# Designing a minibinder for a bacterial PLD phosphodiesterase domain-containing protein

The target is a PLD phosphodiesterase domain-containing protein from bacteria.

Target sequence: MVENEFSVTWEGRFAEIVYQGGHTVFFERFLLATDIKSLVILSPWISTLPDENIRLEDIILTIKKHNVPTTVIMRDPERERLNVRAATLFRQCLNIDLYFNNELHAKVYVCRCAPFGFALLGSANLSGRATRTHEIGVMIEGKGYGREIVEESDLLGKEDLLNRAGTYRDPEPKEIGFR

Starting binder sequence: MRRSRDDRVDGLAYKVRRAKKNMDDIEEVVEELKELLQLLAAGGKNRVALLYYIMMLLDFYSDRDDRRRRRH

Co-folded model of the target and the binder:
């Protein structure tokens, strides 16, 4: 029993391997965090979260409540119908900069906040399918060496993928966001 | 050139390619991931490359699992 948990959980001072529920761990922490500086969501497909107790609407409400600058990159909903609902919800939030890249494969989630940020690198998309599949992820706390890794993951979303050929901003105007 | 590259990074690239070829279960992914995380924890100048290798391993596992499920 204990040996099986040790073999699947790595106890580095900044990282932990998660077998399932990685999205739950990440977004529960996000929903409870204070002094949030930014959020990055990279996932080819985004639909219903695997945990039925956390909805995309809950994440968006927290973004609005704390005025969290948020970058989302996903595949274009005009080509991936699974993404239509999520894209519609994201467009309603002025704090969310929504981008598309139809060659995106990365699954990266980063929250910058005090006293330390955290990240999830995962094998699963932000979708309900992840709760019924074998998944693996790495939760990283921005402590010690983990700080640089969280910062590099953040830059991956905000600089590397935004500047990559094939990434483009959502062309749909936001409601009230014509300013 | 071989002198301009870290031998540990080259070894990780080979391991990732081999894992992609033979990765059939989560336990093999976990063992390779632990090695990559230990190298990250050790520090050094190759952190970005190691981060990309971790992402490639996780992405490969996800793609194989998704394809197997779509056949049903």

All structures and binding effects described here come from computation, not from experiment.

1. What does L51R do in the binder's third helix? This candidate is predicted to bind worse than the starting design, which remains the template, the best design so far. L51 rests against target E152, whereas the arginine version cannot be placed reliably on the target. A nearby acid might seem to invite a positive charge, but the site appears to prefer leucine's compact, nonpolar shape.

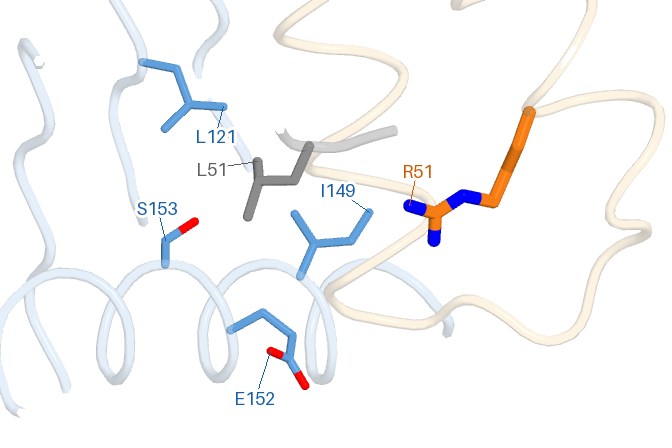
L51R is laid onto the template's pose near target L121, I149, E152 and S153, with the old side chain gray, the new one orange and target residues blue. The close-ups each come from a single predicted structure, whose polar contacts are dashed; the text counts only contacts that most of the models share.

2. How does L33F fare in the second helix? The substitution is predicted to be harmful and is dropped. L33 fits against target I17 and V138, and with phenylalanine the model finds no dependable binding arrangement. Both side chains are hydrophobic, so the ring's size or shape is the likely problem.

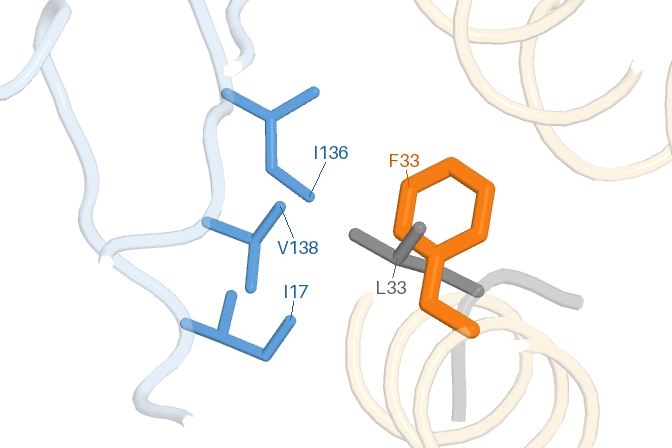
L33F is shown with target I17, I136 and V138.

3. What happens with G11E in the first helix and N46D in a loop? The pair is predicted to be harmless but brings no gain, so the template stays. Neither position keeps a consistent contact with the target before or after, which may explain why the added negative charges matter little.

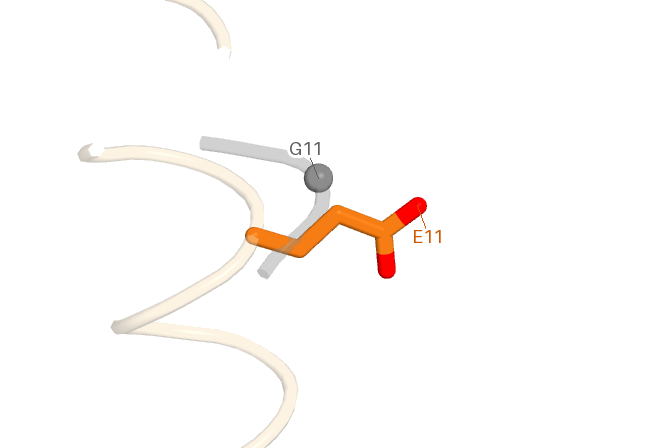
G11E is shown with no target residue near enough to draw.

4. What comes of reversing a charge with D65R in the third helix? The candidate is predicted to bind better and becomes the template. D65 only grazes target T133 and H134, while R65 hydrogen-bonds to the H134 backbone and forms a salt bridge with E135. Greater reach and a complementary charge probably account for the gain. Elsewhere, binder L40 now meets target F14, and binder R47 and L51 meet I149, though binder L58 loses touch with S123.

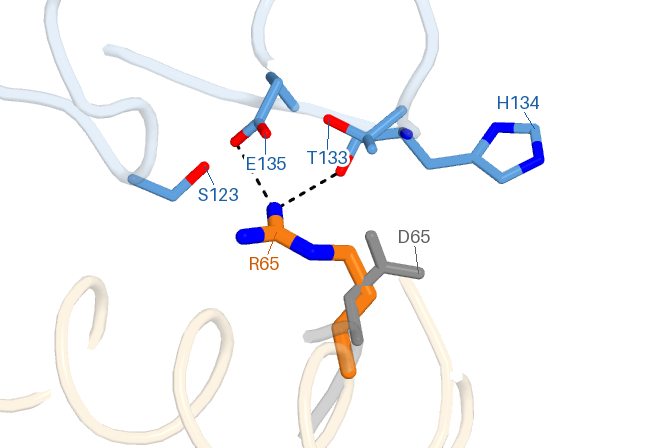
D65R is shown with target S123, T133, H134 and E135.

5. How does D59A, also in the third helix, affect the design? It is predicted to be helpful and joins D65R in the template. Alanine keeps aspartate's contact with target H105 but gives up its salt bridge with K107. Binder V30, M55 and R65 gain contacts with target I136, L121 and T133, respectively. Perhaps the salt bridge does not repay the cost of stripping water from aspartate, or the smaller side chain lets the helix settle better.

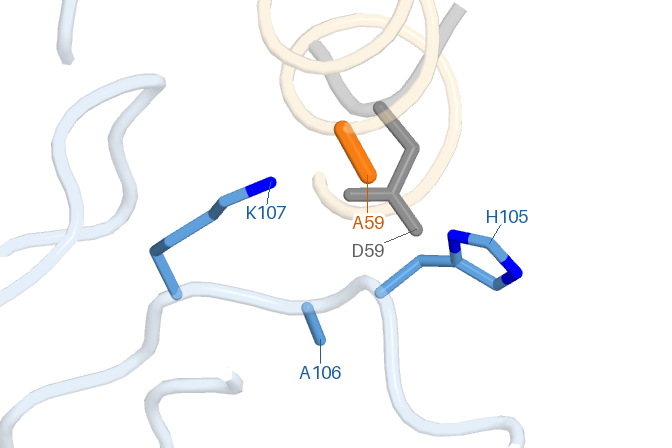
D59A is shown with target H105, A106 and K107.

6. What does L37N do in the second helix? By the model, this candidate is far less likely to bind, and it is set aside. L37 lies against target I17 and V138, but the asparagine version has no convincing placement. Those nonpolar side chains offer an amide no hydrogen bonds, which plausibly makes it costly to bury.

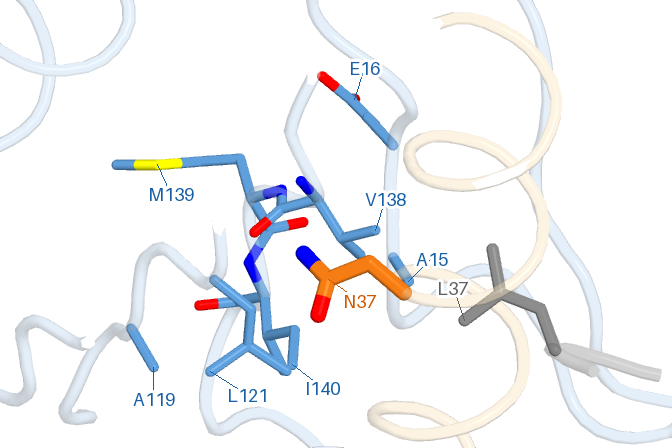
L37N is laid onto the template's pose near target A15, E16, A119, L121, V138, M139 and I140.

7. What follows from R65I in the third helix? Predicted binding is about the same, and the template keeps arginine. R65 bonds to the backbones of target S123 and H134, touches T133 and pairs with E135, while isoleucine merely brushes R132. Binder L33 also loses target I17. New contacts may compensate: binder D66 forms a salt bridge with R132, and binder Q38 and L58 meet target W10 and S123, respectively.

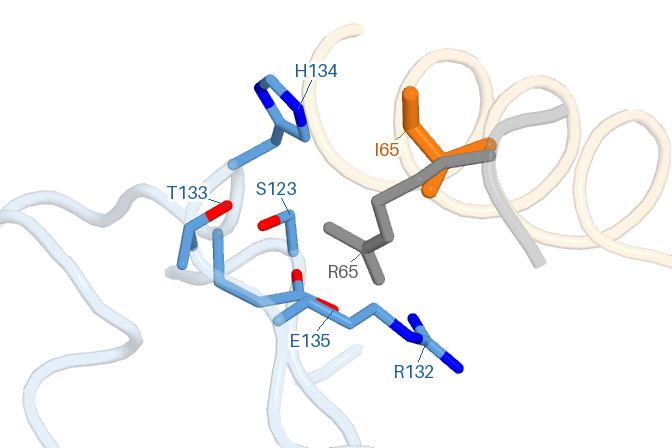
R65I is shown with target S123, R132, T133, H134 and E135.

8. How do L33S and L37S fare together in the second helix? The candidate is predicted to bind far worse, so both leucines stay. Both touch target I17 and V138, and L33 also reaches I136. With the serines, no reliable complex emerges. Small polar side chains probably leave this hydrophobic patch poorly covered, though the share of each substitution is unknown.

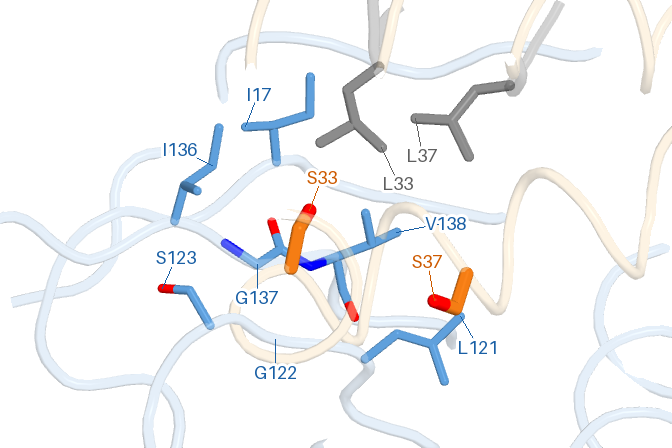
L33S and L37S are laid onto the template's pose near target I17, L121, G122, S123, I136, G137 and V138.

9. What is the effect of G43Y, in the loop between the second and third helices? It is predicted to be harmless, without improving on the template, and is not kept. Glycine and tyrosine alike only skim target Y145, so the added ring seems to find little useful surface.

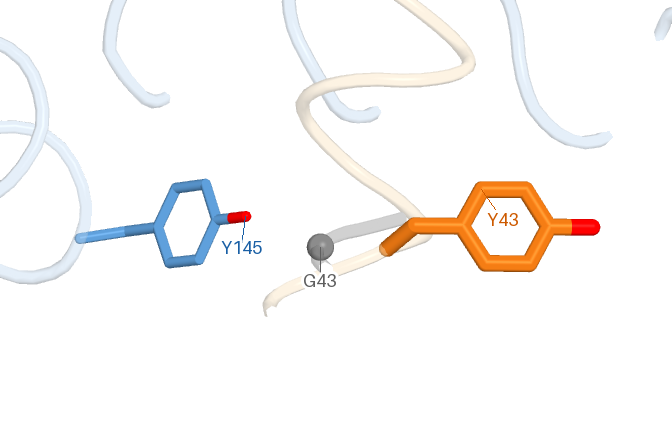
G43Y is shown with target Y145.

10. How does the design respond to Y52T in the third helix? By the model, it is about as likely to bind, and the template is unchanged. Y52 leans on target L161, while threonine just reaches L156. The aromatic contact thus appears dispensable.

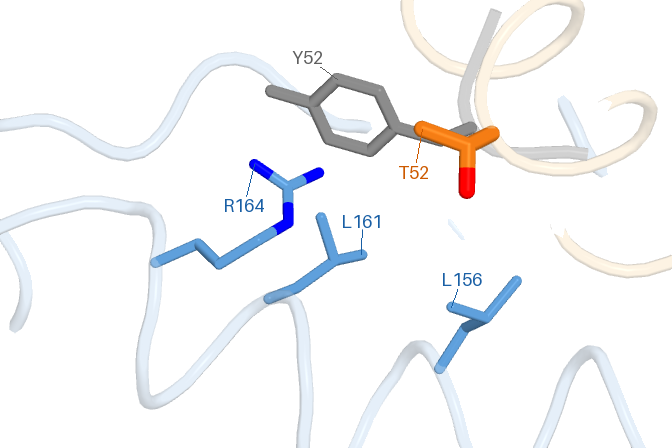
Y52T is shown with target L156, L161 and R164.

11. What does L33V do in the second helix? This substitution is predicted to be harmless, with no gain, so leucine stays. Close contact with target I17, I136 and V138 gives way to a light touch on I17 and V138. Binder L58 gains target S123, and binder R65 loses T133. Taken with L33F, this suggests that the site accepts a smaller aliphatic side chain more readily than a bulky ring.

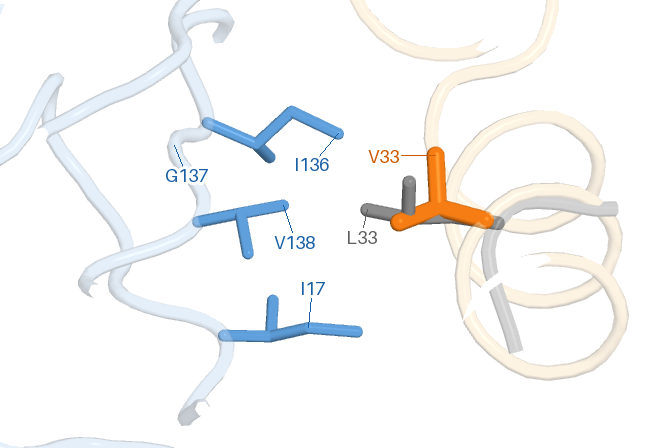
L33V is shown with target I17, I136, G137 and V138.

12. What happens with Y61A in the third helix? The candidate is predicted to bind worse and is dropped. Y61 lies against target S123, H134 and I136 and hydrogen-bonds to the H134 backbone, whereas alanine has no lasting contact. Binder R65 also loses its bonds to H134 and E135, and binder V30 loses I136. New contacts from binder A59 to target K107 and binder F60 to H105 apparently fall short, suggesting that tyrosine steadies this whole region.

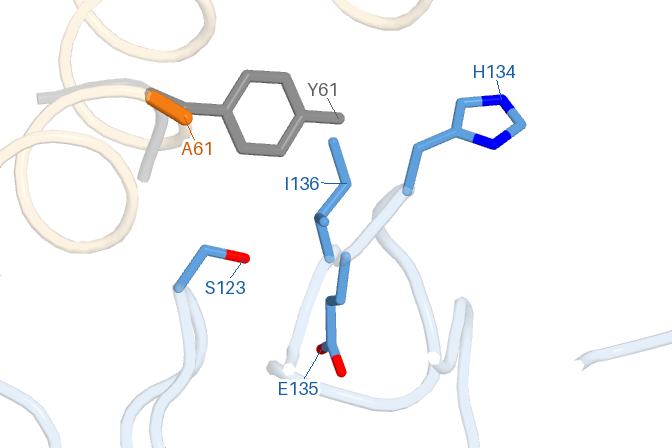
Y61A is shown with target S123, H134, E135 and I136.

13. How do Q38E in the second helix and G43L in the following loop fare? Together they are predicted to be very harmful, and the template stands. Q38 only grazes target F6 and V8, as G43 does Y145, yet the model cannot dock this candidate with confidence. Such light contacts neither explain the loss nor show which substitution causes it.

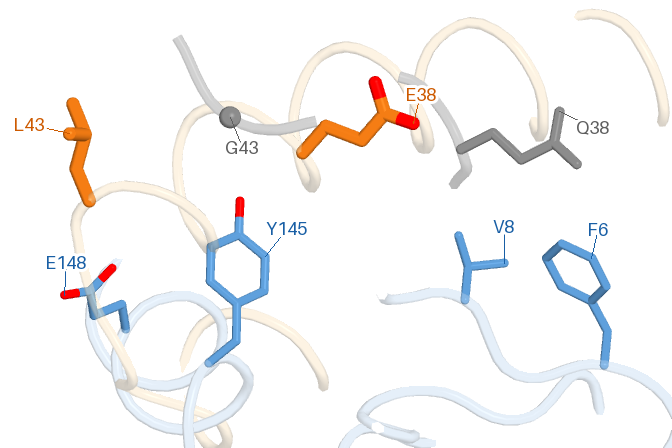
Q38E and G43L are laid onto the template's pose near target F6, V8, Y145 and E148.

14. What comes of L58A in the third helix? The design is far less likely to bind, by the model, so L58 stays. Leucine nestles against target L121, G122 and I136, and the alanine version has no dependable bound position. A methyl group is probably too short to fill this hydrophobic space.

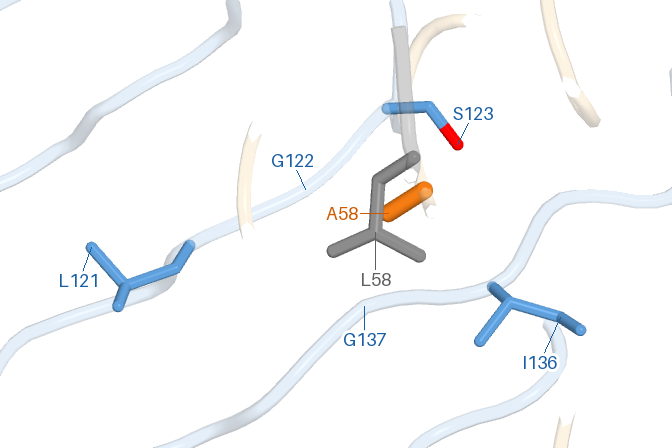
L58A is shown with target L121, G122, S123, I136 and G137.

15. What does L37G do in the second helix? This candidate is predicted to bind far worse and is discarded. Glycine removes the side chain that covers target I17 and V138, and the binder's placement becomes uncertain. Glycine may also loosen the helix, but lost hydrophobic packing is an explanation that fits the asparagine and serine candidates too.

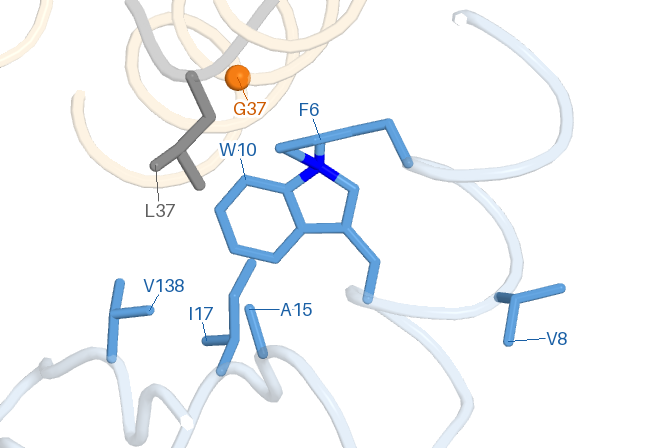
L37G is shown with target F6, V8, W10, A15, I17 and V138.

16. What follows from L40Y in the second helix with R65N in the third? The pair is predicted to be very harmful and is not kept. Y40 retains leucine's contact with target I149 and adds a hydrogen bond to E152, but loses the F14 contact and its own backbone's bond to Y145. N65 only brushes target H134 and E135, without arginine's bonds. Binder L37, R47 and M55 also lose contacts, while L51 gains target S153. Since R65I is tolerated, L40Y is a reasonable suspect, but neither substitution is tested alone.

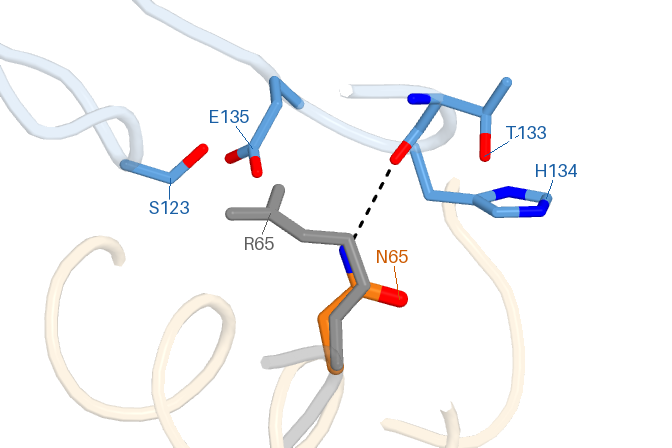
R65N is shown with target S123, T133, H134 and E135.

17. How do Q38E in the second helix and R69M in the third fare? The candidate is predicted to bind better and becomes the template. Where Q38 skims target F6 and V8, E38 lies against W10 and hydrogen-bonds to it, plausibly through the indole NH. M69 touches target T133, just as R69 does. The W10 interaction may explain the gain, but the substitutions cannot be credited separately. The result also suggests that the loss in candidate 13 comes from G43L or that particular pairing.

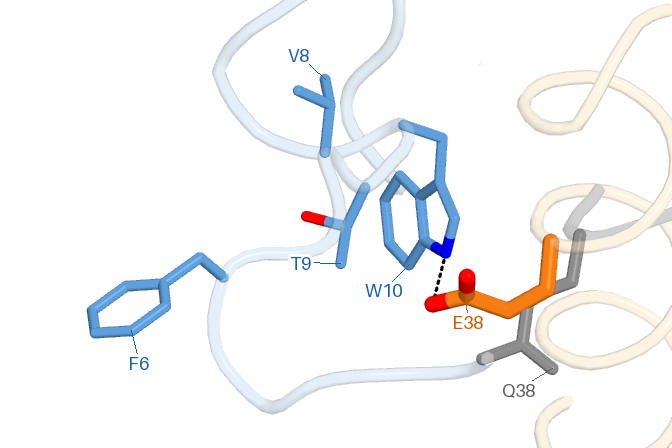
Q38E is shown with target F6, V8, T9 and W10.

The best design overall is candidate 17, which carries Q38E, D59A, D65R and R69M. It is predicted to bind far better than the starting design, and its interface is modelled with confidence.

Final binder sequence: MRRSRDDRVDGLAYKVRRAKKNMDDIEEVVEELKELLELLAAGGKNRVALLYYIMMLLAFYSDRRDRRMRRH

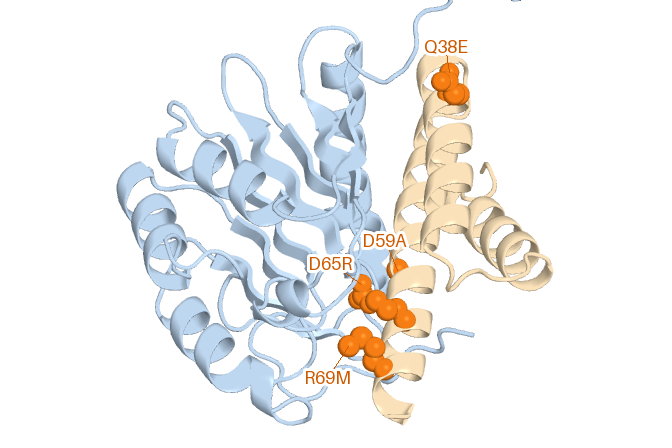
The whole final complex is shown with the target pale blue, the binder pale orange and the side chains that differ from the start as orange spheres.

The predictions favor a binder whose second and third helices cover the target's hydrophobic strand residues I17, L121 and V138, along with nearby I136. Binder positions 37 and 58 do best with leucine, and position 33 accepts leucine or valine. Leucine is also favored at 51, against target I149 and E152, and probably at 40, against F14 and I149.

Around this core, the predictions favor binder Y61, which combines packing with a bond to the target's H134 backbone, and alanine over aspartate at 59, beside target H105. Arginine at 65 complements target E135, although isoleucine does about as well. Binder E38, against target W10, is favored together with M69. Positions 11, 46 and 52 tolerate the substitutions tried.

The predictions argue against polar residues or glycine at 37, phenylalanine at 33, arginine at 51, alanine at 58 or 61, and the pairings of Q38E with G43L and of L40Y with R65N.